A tryptophan sits two residues from the end of the target sequence, in a helical stretch rich in hydrophobic side chains. The target is a reverse transcriptase zinc-binding domain-containing protein from Brassica, or possibly one domain of it, and the binder was an antibody Fv.

Target sequence: MAESRNHLFFECPYSWNVWTEIAAKCNLSPNQSWDQILLDLQALRCCRPQKLLSILACQCVIYLLWTERNNRLHRQIFRPPDSVTSSVSGTIRSKIAALRDQPRLSSSMFAIWLA

Starting Fv: VH: QVQLKESGPGLVAPSQSLSITCTVSGFSLTSYNVHWVRQPPGKGLEWLGVIKSDGDTYYNSALMSRVSISKDNSKSQVFLKMKSLQTDDTAMYYCARAGDPYYESFGLFDYWGQGTSVTVSS VL: QAVVTQESALTTSPGETVTLTCRSSTGAITDLDLVNWVQEKPDHLFTGLIGGTSNRLPGVPARFSGSLIGDKAALTITGAQTEDEAIYFCALAIDENLVFGGGTKLTVL

Predicted complex (target, then binder):
């Protein structure tokens, strides 16, 4: 029941709008299949900074979509997709900056983010 | 055909503000990031900042208190504003488009405008 | 204050192979870095050449290639042509800033 309702939310146009915007910012091809996205992440042959950014972006999107779903269910709070996308973008930026023990990796991920 | 063209005031007095407009064609500002770069006379290039396709902005940390970038997607225009100009802000100012996200080239500065000259002088 | 250093000037001849280098004051440039190369021709004509250290941008002639050599990034022109006379800049990200090198003036005689 709850699992089935979560699948409907994660596969709805709202969720794909958020993913598509974030994927574009990370230089990823847009894809509207979570199964294919996971396969693409597993098969990434790109440089390590792009691979890590892609994985990070996917984790951030899933987490913030899950948070939005819970807010709708339990608090009756609705955010437009642009608001969630902005929160995801800010979270990604903060996590890149938090890699200060690996400043070259952090800088490379930042360059991809700005490309 | 991708094109960018800068338009600015030419001459600005010290302590005044600068406004430059980058007018683009051949691509959508909702799909590409646009950078601002300057080149002082006889010197190298200095990155000023970027506006991303979604409107988020990032700035050179040395200049961020004085630099603001915005855009109007419907008019295909990107705007650079700088405050408190001094004579060492004299430079050629350029806008540059980043790469196509689908090609994964990781290009930051693929296409450039011809630049606009700004002189800060009393 | 990160500094990106390039040769100030190099001279080559048509048909020769020439290599320009790019060094960071913050340490070795490695396969984790994503170096861009940009060409400036006379009258402020700027064009992107290389992204991601080795990825030739669309429309860039095949004689241009990017690589790593030791602790530096490198731009190699294989079979230089007279129209390749230009100033070449590298750029990379350092501490959430995009930093350009000082530029190399390439003369083709």
């Amino acid at each position: 029941m709850a699992e089935s309702r979560n699948h409907l939310f994660f596969e709805c146009p709202y969720s794909w709008n958020v993913w598509t915007e974030i994927a574009a910012k990370c230089n990823l091809s847009p894809n509207q299949s979570w199964d294919q996205i996971l396969l693409d992440l597993q098969a990434l042959r790109c440089c390590r900074p792009q691979k890590l950014l892609s994985i990070l972006a996917c984790q951030c999107v899933i987490y913030l979509l899950w948070t939005e779903r819970n807010n709708r269910l339990h608090r009756q709070i609705f955010r437009p997709p642009d608001s969630v996308t902005s929160s995801v973008s800010g979270t990604i930026r903060s996590k890149i900056a938090a890699l200060r023990d690996q400043p070259r990796l952090s800088s490379s991920m930042f360059a991809i983010w700005l490309a | 055909q991708v094109q960018l063209k800068e338009s600015g005031p030419g001459l600005v007095a010290p302590s005044q503000s600068l406004s430059i407009t980058c007018t683009v064609s051949g691509f959508s500002l909702t799909s590409y990031n646009v950078h601002w770069v300057r080149q002082p006379p006889g010197k190298g290039l200095e990155w000023l900042g970027v506006i991303k396709s979604d409107g988020d902005t990032y700035y050179n940390s040395a200049l961020m208190s004085r630099v603001s970038i915005s855009k109007d997607n419907s008019k295909s225009q990107v705007f650079l504003k700088m405050k408190s100009l001094q004579t060492d802000d004299t430079a050629m100012y350029y806008c540059a488009r980043a790469g196509d996200p689908y090609y994964e080239s990781f290009g930051l500065f693929d296409y450039w405008g011809q630049g606009t000259s700004v002189t800060v002088s009393s | 204050q990160a500094v990106v250093t390039q040769e100030s000037a190099l001279t080559t001849s048509p048909g020769e192979t020439v290599t320009l280098t790019c060094r960071s004051s913050t340490g070795a440039i490695t396969d984790l870095d994503l170096v861009n190369w940009v060409q400036e021709k006379p009258d402020h004509l700027f064009t992107g050449l290389i992204g991601g250290t080795s990825n030739r941008l669309p429309g860039v002639p095949a004689r241009f290639s990017g690589s790593l050599i030791g602790d530096k990034a490198a731009l190699t022109i294989t079979g230089a042509q007279t129209e390749d006379e230009a100033i070449y800049f590298c750029a990379l990200a350092i501490d959430e800033n995009l930093v350009f090198g000082g530029g190399t003036k390439l003369t083709v005689l």

All structures and binding changes here were computed predictions rather than measurements. H: and L: mark the antibody's heavy and light chains, each numbered sequentially, and residues without a prefix belong to the target. Each mutant was compared with the parent, the best design up to that point.

## Mutant 1: L:L32M

L:L32M replaced a CDR-L1 leucine whose contacts were unknown, since the starting Fv could not be placed reliably on the target. Predicted binding was essentially unchanged, and the parent stayed. The mutant's placement was uncertain too, leaving no contacts to interpret.

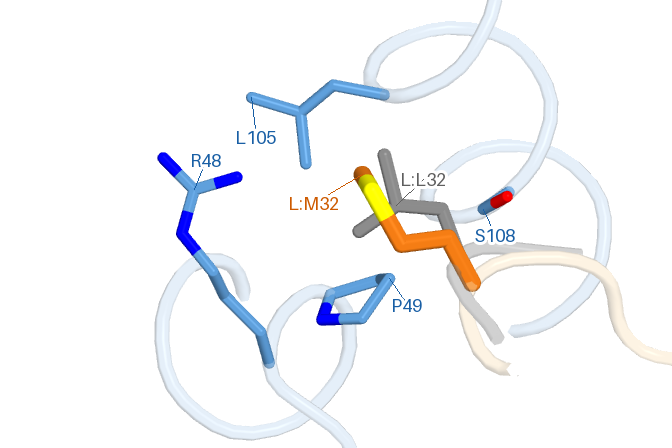
L:L32M with Arg48, Pro49, Leu105 and Ser108, showing the old side chain in gray, the new in orange and target residues in blue. The close-ups each come from a single predicted structure, whose polar contacts are dashed; the discussion ignores those that don't recur across predictions.

## Mutant 2: H:A98K

H:A98K put lysine in place of a CDR-H3 alanine, likewise without assignable contacts. It brought a predicted gain and became the parent. The Fv now took a defined position, with H:Lys98 hydrogen bonding to the backbone of Ile112. The long side chain probably reached a carbonyl left exposed near the helix end.

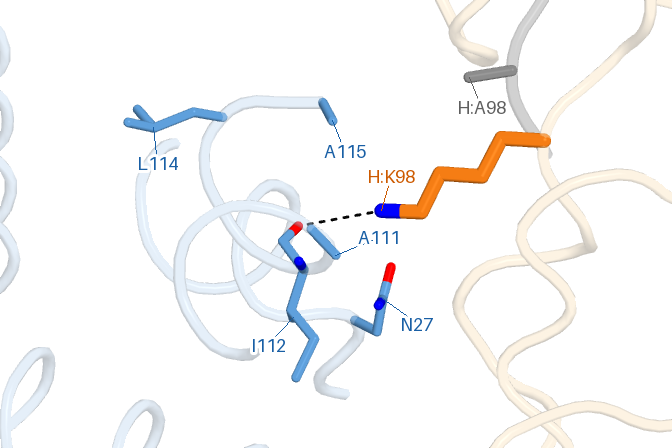
H:A98K with Asn27, Ala111, Ile112, Leu114 and Ala115.

## Mutant 3: L:A28Q + L:L32Y + L:I94H

Before these substitutions, the backbone of L:Ala28 hydrogen bonded to Arg104, L:Leu32 lay against Arg48 with a backbone hydrogen bond to Ser108, and L:Ile94 in CDR-L3 grazed Ser107. The combination gave a predicted loss and was dropped. No dependable binding arrangement remained, and no single substitution could be blamed.

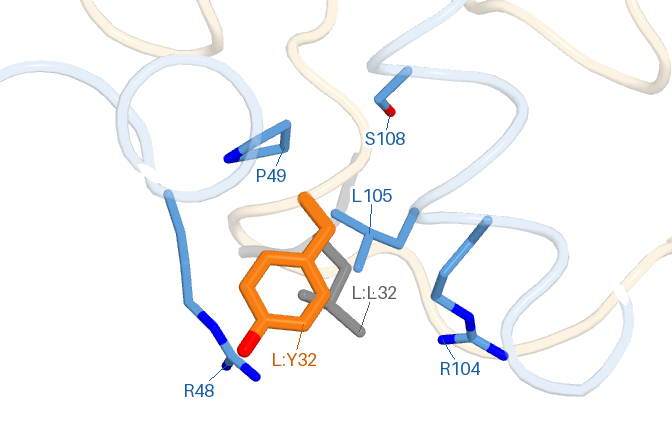
L:L32Y, overlaid on the parent's pose, with Arg48, Pro49, Arg104, Leu105 and Ser108.

## Mutant 4: H:F106K

H:F106K replaced a CDR-H3 ring that rested against Cys46 and Gln50. A large predicted loss followed, so the phenylalanine stayed. The mutant had no settled position on the target, suggesting that a flexible, charged chain could not supply the ring's nonpolar packing.

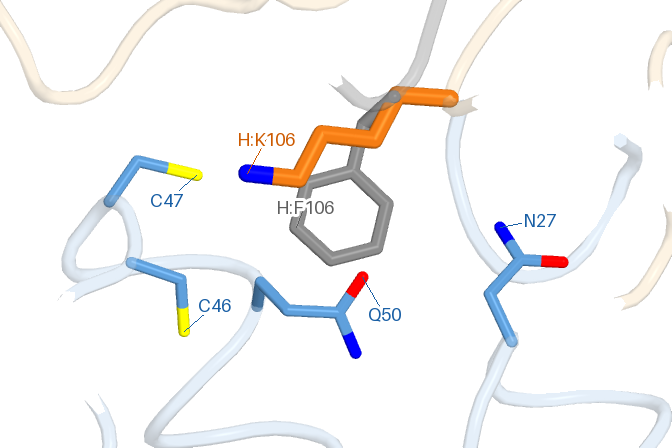
H:F106K with Asn27, Cys46, Cys47 and Gln50.

## Mutant 5: H:L108D

H:L108D changed a CDR-H3 leucine in contact with Ala111. The predicted loss was large, and the parent was kept. Again the Fv could not be placed with confidence. A carboxylate beside alanine would probably have to shed water without gaining a polar partner.

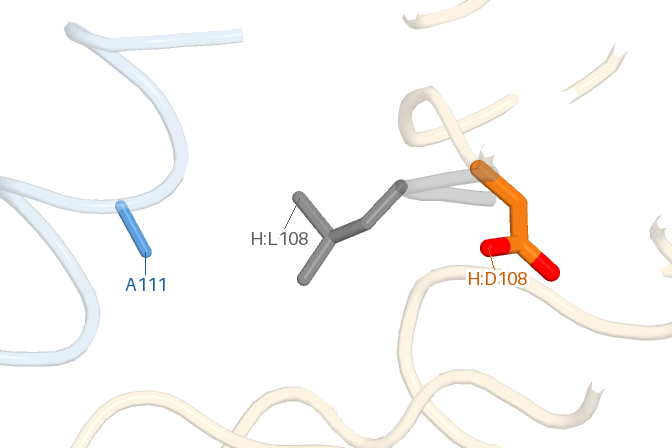
H:L108D with Ala111.

## Mutant 6: L:L32D

L:L32D returned to the leucine that leaned on Arg48 and hydrogen bonded through its backbone to Ser108. The result was a predicted gain, and it was carried forward. L:Asp32 kept the backbone bond, formed a salt bridge with Arg48 and touched Leu105. Charge pairing, which neither methionine nor tyrosine could offer, was the likely benefit. Elsewhere, L:Asp31 gained a backbone hydrogen bond with Arg48 and H:Asn33 met Ala115, while H:Tyr102 left Ser29 and H:Leu108 left Ala111.

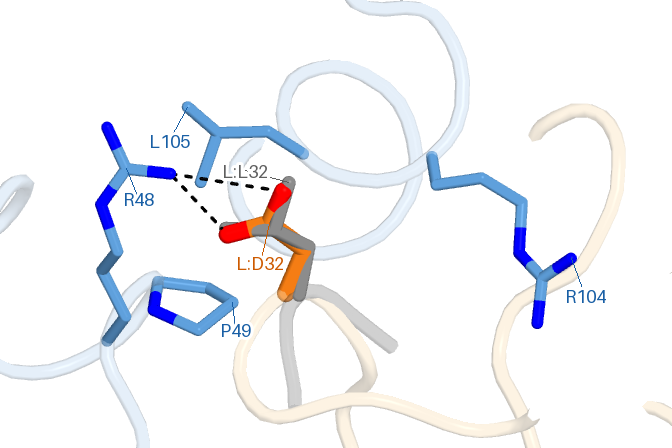
L:L32D with Arg48, Pro49, Arg104 and Leu105.

## Mutant 7: H:P101L + H:E104R + H:D110Y

All three substitutions fell in CDR-H3, where H:Pro101 contacted Asn27, H:Glu104 touched Ser29 and hydrogen bonded to its backbone, and H:Asp110 had no consistent target partner. Together they produced a predicted gain and a new parent.

H:Leu101 only brushed Asn27, H:Arg104 lay against Cys46, and H:Tyr110 made no lasting contact. The Fv shifted, so that H:Asn33 and H:His35 hydrogen bonded to the backbone of Leu114 and the framework residue H:Trp47 packed against that leucine, while some other contacts with Leu114 and Ala115 lapsed. This altered hold on the target's end may explain the gain, but the substitutions were not tested separately.

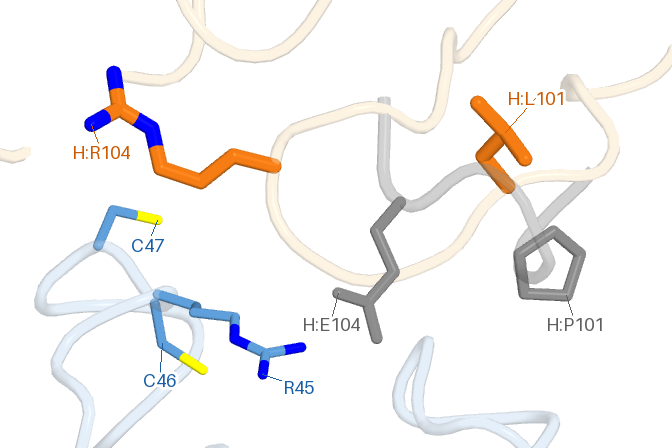
H:E104R and H:P101L with Arg45, Cys46 and Cys47, the earlier binder overlaid on the mutant's pose.

## Mutant 8: H:D54G + H:L101F + H:F106L

In the parent, H:Asp54 of CDR-H2 formed a salt bridge with Lys25, H:Leu101 skimmed Asn27, and H:Phe106 touched Asn27, Ile112 and Ala115. Changing all three led to a predicted loss, and none was retained. H:Phe101 and H:Leu106 kept their predecessors' partners, whereas H:Gly54 had none. The missing salt bridge was a plausible cause, though the other substitutions may have contributed.

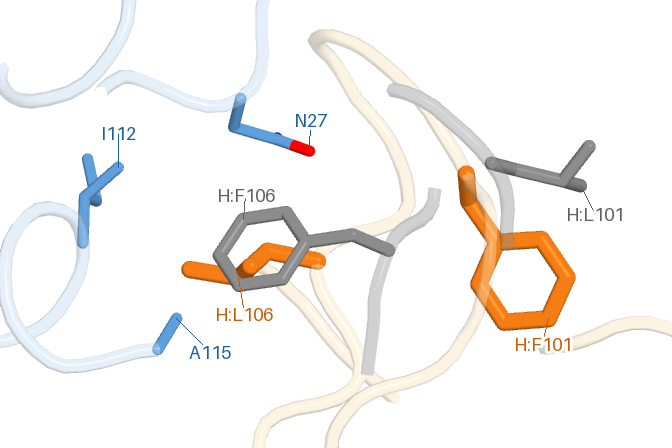
H:F106L and H:L101F with Asn27, Ile112 and Ala115.

## Mutant 9: L:D33N

L:D33N removed the charge from a CDR-L1 aspartate lying against Arg104. The prediction hardly moved, and the aspartate was kept. Asparagine made the same contact, suggesting that a similar shape sufficed in this parent.

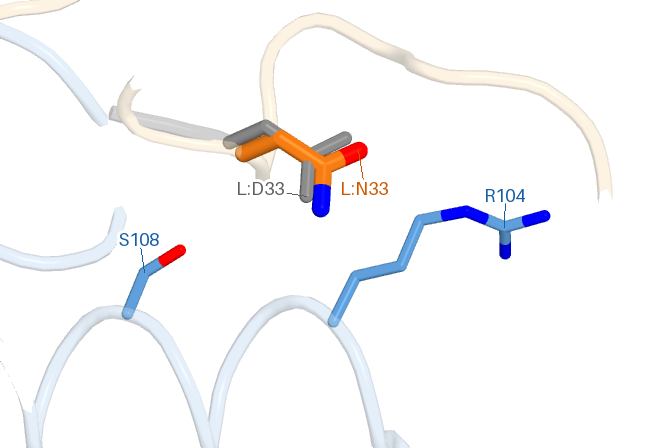
L:D33N with Arg104 and Ser108.

## Mutant 10: L:L98V

L:L98V shortened a CDR-L3 side chain that touched Ala111. It was set aside after a predicted loss. Valine no longer held that contact, probably for lack of reach. The heavy chain also adjusted: H:Trp47 left Leu114, H:Lys52 moved its packing from Trp113 to Leu114, and H:Asp54 stopped packing against Lys25.

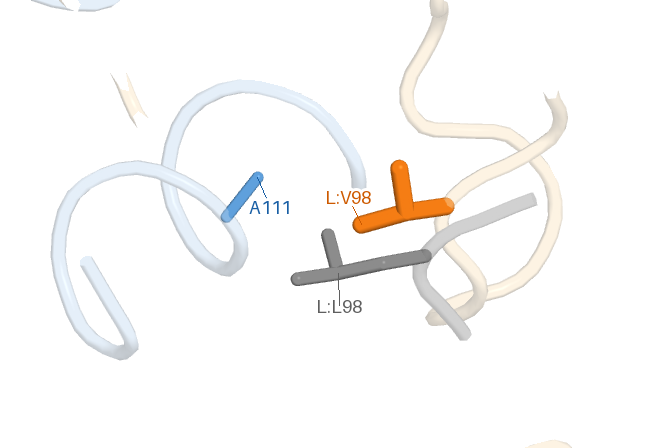
L:L98V with Ala111.

## Mutant 11: H:Y103S

H:Y103S replaced a CDR-H3 tyrosine that touched Leu28 and hydrogen bonded to Gln32 and, through its backbone, to Asn27. A predicted gain made this mutant the parent. Serine retained only a backbone hydrogen bond to Asn27, but H:Tyr102 gained one too, H:Arg104 met Gln50, and H:Tyr58 packed against Trp113. A few contacts disappeared, including the hydrogen bond from H:Tyr58 to Arg93. The smaller residue may have let its neighbours settle better, a reminder to look beyond a side chain's own contacts.

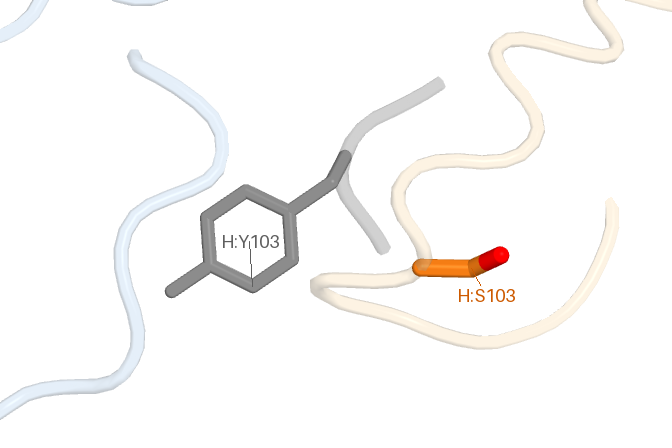
H:Y103S, with the earlier binder overlaid on the mutant's pose and no target residue near enough to draw.

## Mutant 12: H:K52L + H:Y102F + L:A93I

H:Lys52 in CDR-H2 had lain against Trp113 and hydrogen bonded to its backbone. H:Tyr102 had covered Ala24 and Asn27 through Pro30, and L:Ala93 had touched Ser107 and Ala111. Substituting all three caused a large predicted loss, so the parent stood.

H:Leu52 touched Leu114 instead, H:Phe102 lost Asn27 and Ser29, and L:Ile93 kept the same partners. H:Tyr58 also lost its hydrogen bond to Trp113. Forfeiting polar contacts probably hurt, although the cost could not be divided among the substitutions.

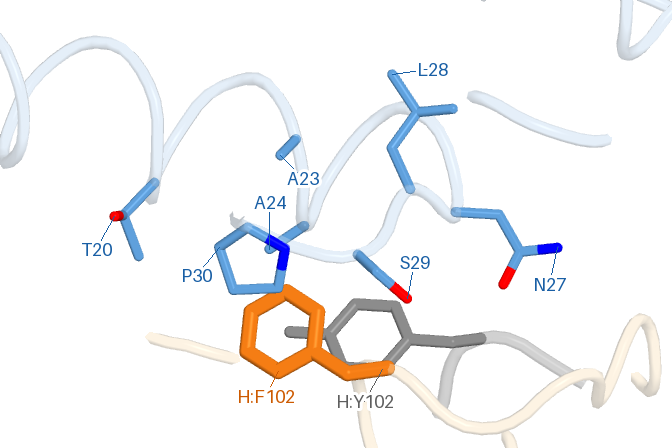
H:Y102F with Thr20, Ala23, Ala24 and Asn27 through Pro30.

## Mutant 13: L:E96D

L:E96D shortened a CDR-L3 glutamate that formed a salt bridge with Arg93 and touched Phe110. Predicted binding stayed about level, and the substitution was not adopted. Aspartate kept Phe110 but lost the bridge, which therefore seemed to contribute little.

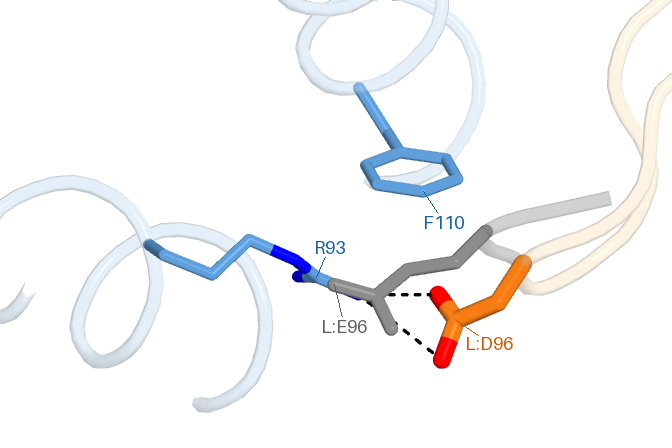
L:E96D with Arg93 and Phe110.

## Mutant 14: H:N33F

H:N33F replaced the CDR-H1 asparagine that hydrogen bonded to the backbones of Leu114 and Ala115. The mutant showed a large predicted loss and was discarded. The ring touched both residues but could not make those bonds. H:His35 lost its own bond to Leu114, and H:Lys52 and H:Tyr58 no longer packed against Trp113. Bulk here probably disrupted the surrounding polar network.

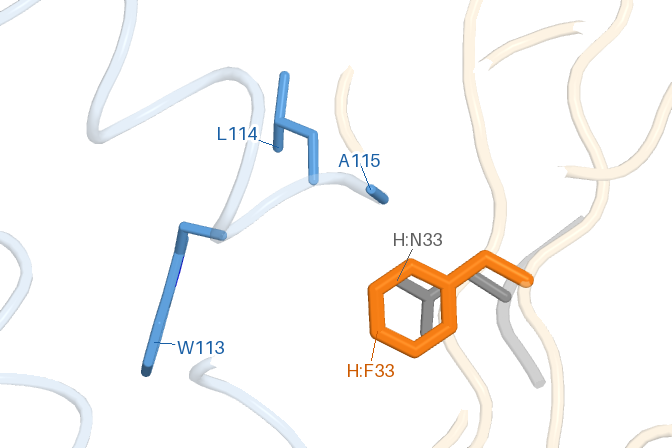
H:N33F with Trp113, Leu114 and Ala115.

## Mutant 15: H:Y102S

H:Y102S removed the ring spread across Ala24 and Asn27 through Pro30. This gave a predicted loss, and the tyrosine remained. Serine found no stable partner, while H:Ser103 lost its bond to Asn27 and H:Arg104 left Gln50. The ring apparently anchored this part of the loop.

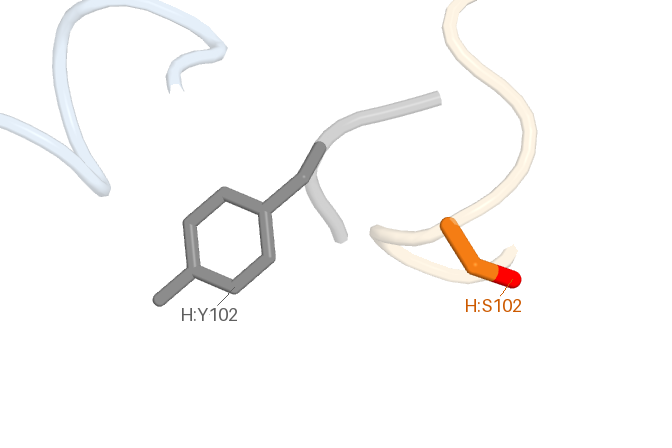
H:Y102S, with the parent overlaid on the mutant's pose and no target residue near enough to draw.

## Mutant 16: H:F106D

H:F106D replaced the phenylalanine, by now nestled against Cys47, Gln50 and Ile112. A predicted loss left the parent in place. Aspartate made no consistent contact, and packing against Trp113, Asn27 and Arg48 thinned elsewhere. As with lysine earlier, a charged group seemed a poor substitute for the nonpolar ring.

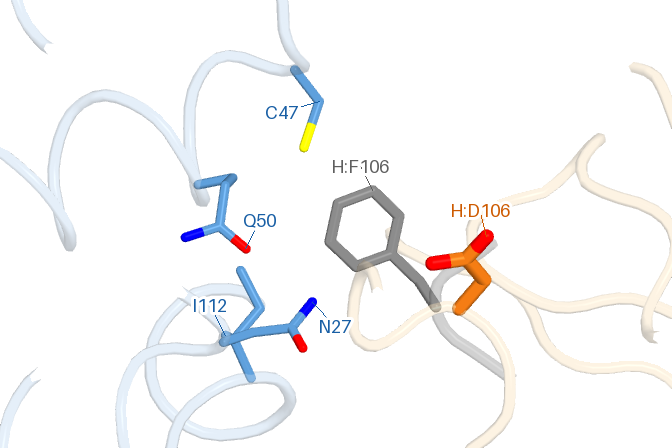
H:F106D with Asn27, Cys47, Gln50 and Ile112.

## The resulting design

The best design was mutant 11, which carried H:A98K + H:P101L + H:Y103S + H:E104R + H:D110Y + L:L32D. It showed a large predicted gain over the start and a confidently modelled interface.

Final Fv: VH: QVQLKESGPGLVAPSQSLSITCTVSGFSLTSYNVHWVRQPPGKGLEWLGVIKSDGDTYYNSALMSRVSISKDNSKSQVFLKMKSLQTDDTAMYYCARKGDLYSRSFGLFYYWGQGTSVTVSS VL: QAVVTQESALTTSPGETVTLTCRSSTGAITDDDLVNWVQEKPDHLFTGLIGGTSNRLPGVPARFSGSLIGDKAALTITGAQTEDEAIYFCALAIDENLVFGGGTKLTVL

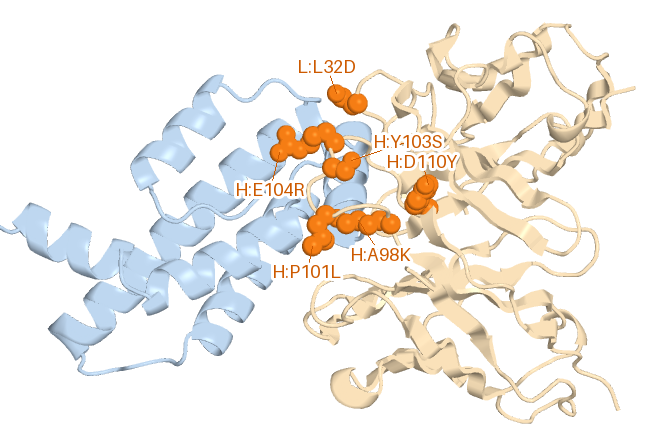
The whole final complex, with the target pale blue, the binder pale orange and side chains that differ from the start as orange spheres.

The predictions favored a binder that met the backbone of Trp113, Leu114 and Ala115 with hydrogen bond donors, here H:Asn33, H:His35 and H:Lys52. Around these, H:Trp47, H:Val50, H:Tyr58, H:Leu108 and the long H:Lys98 supplied packing. In CDR-H3 they favored a tyrosine at H:102 across Ala24 and the Asn27 loop, a small serine at H:103, and a nonpolar ring at H:106 against Cys47, Gln50 and Ile112.

On the light chain, they favored aspartate at L:32 opposite Arg48 and leucine over valine at L:98. L:Asp33 and L:Glu96 formed salt bridges with Arg104 and Arg93 in the final model, but conservative substitutions there had made little predicted difference. The changes to avoid, by these predictions, were either charge at H:106, an acid at H:108, a bulky nonpolar ring at H:33, and removal of the ring at H:102.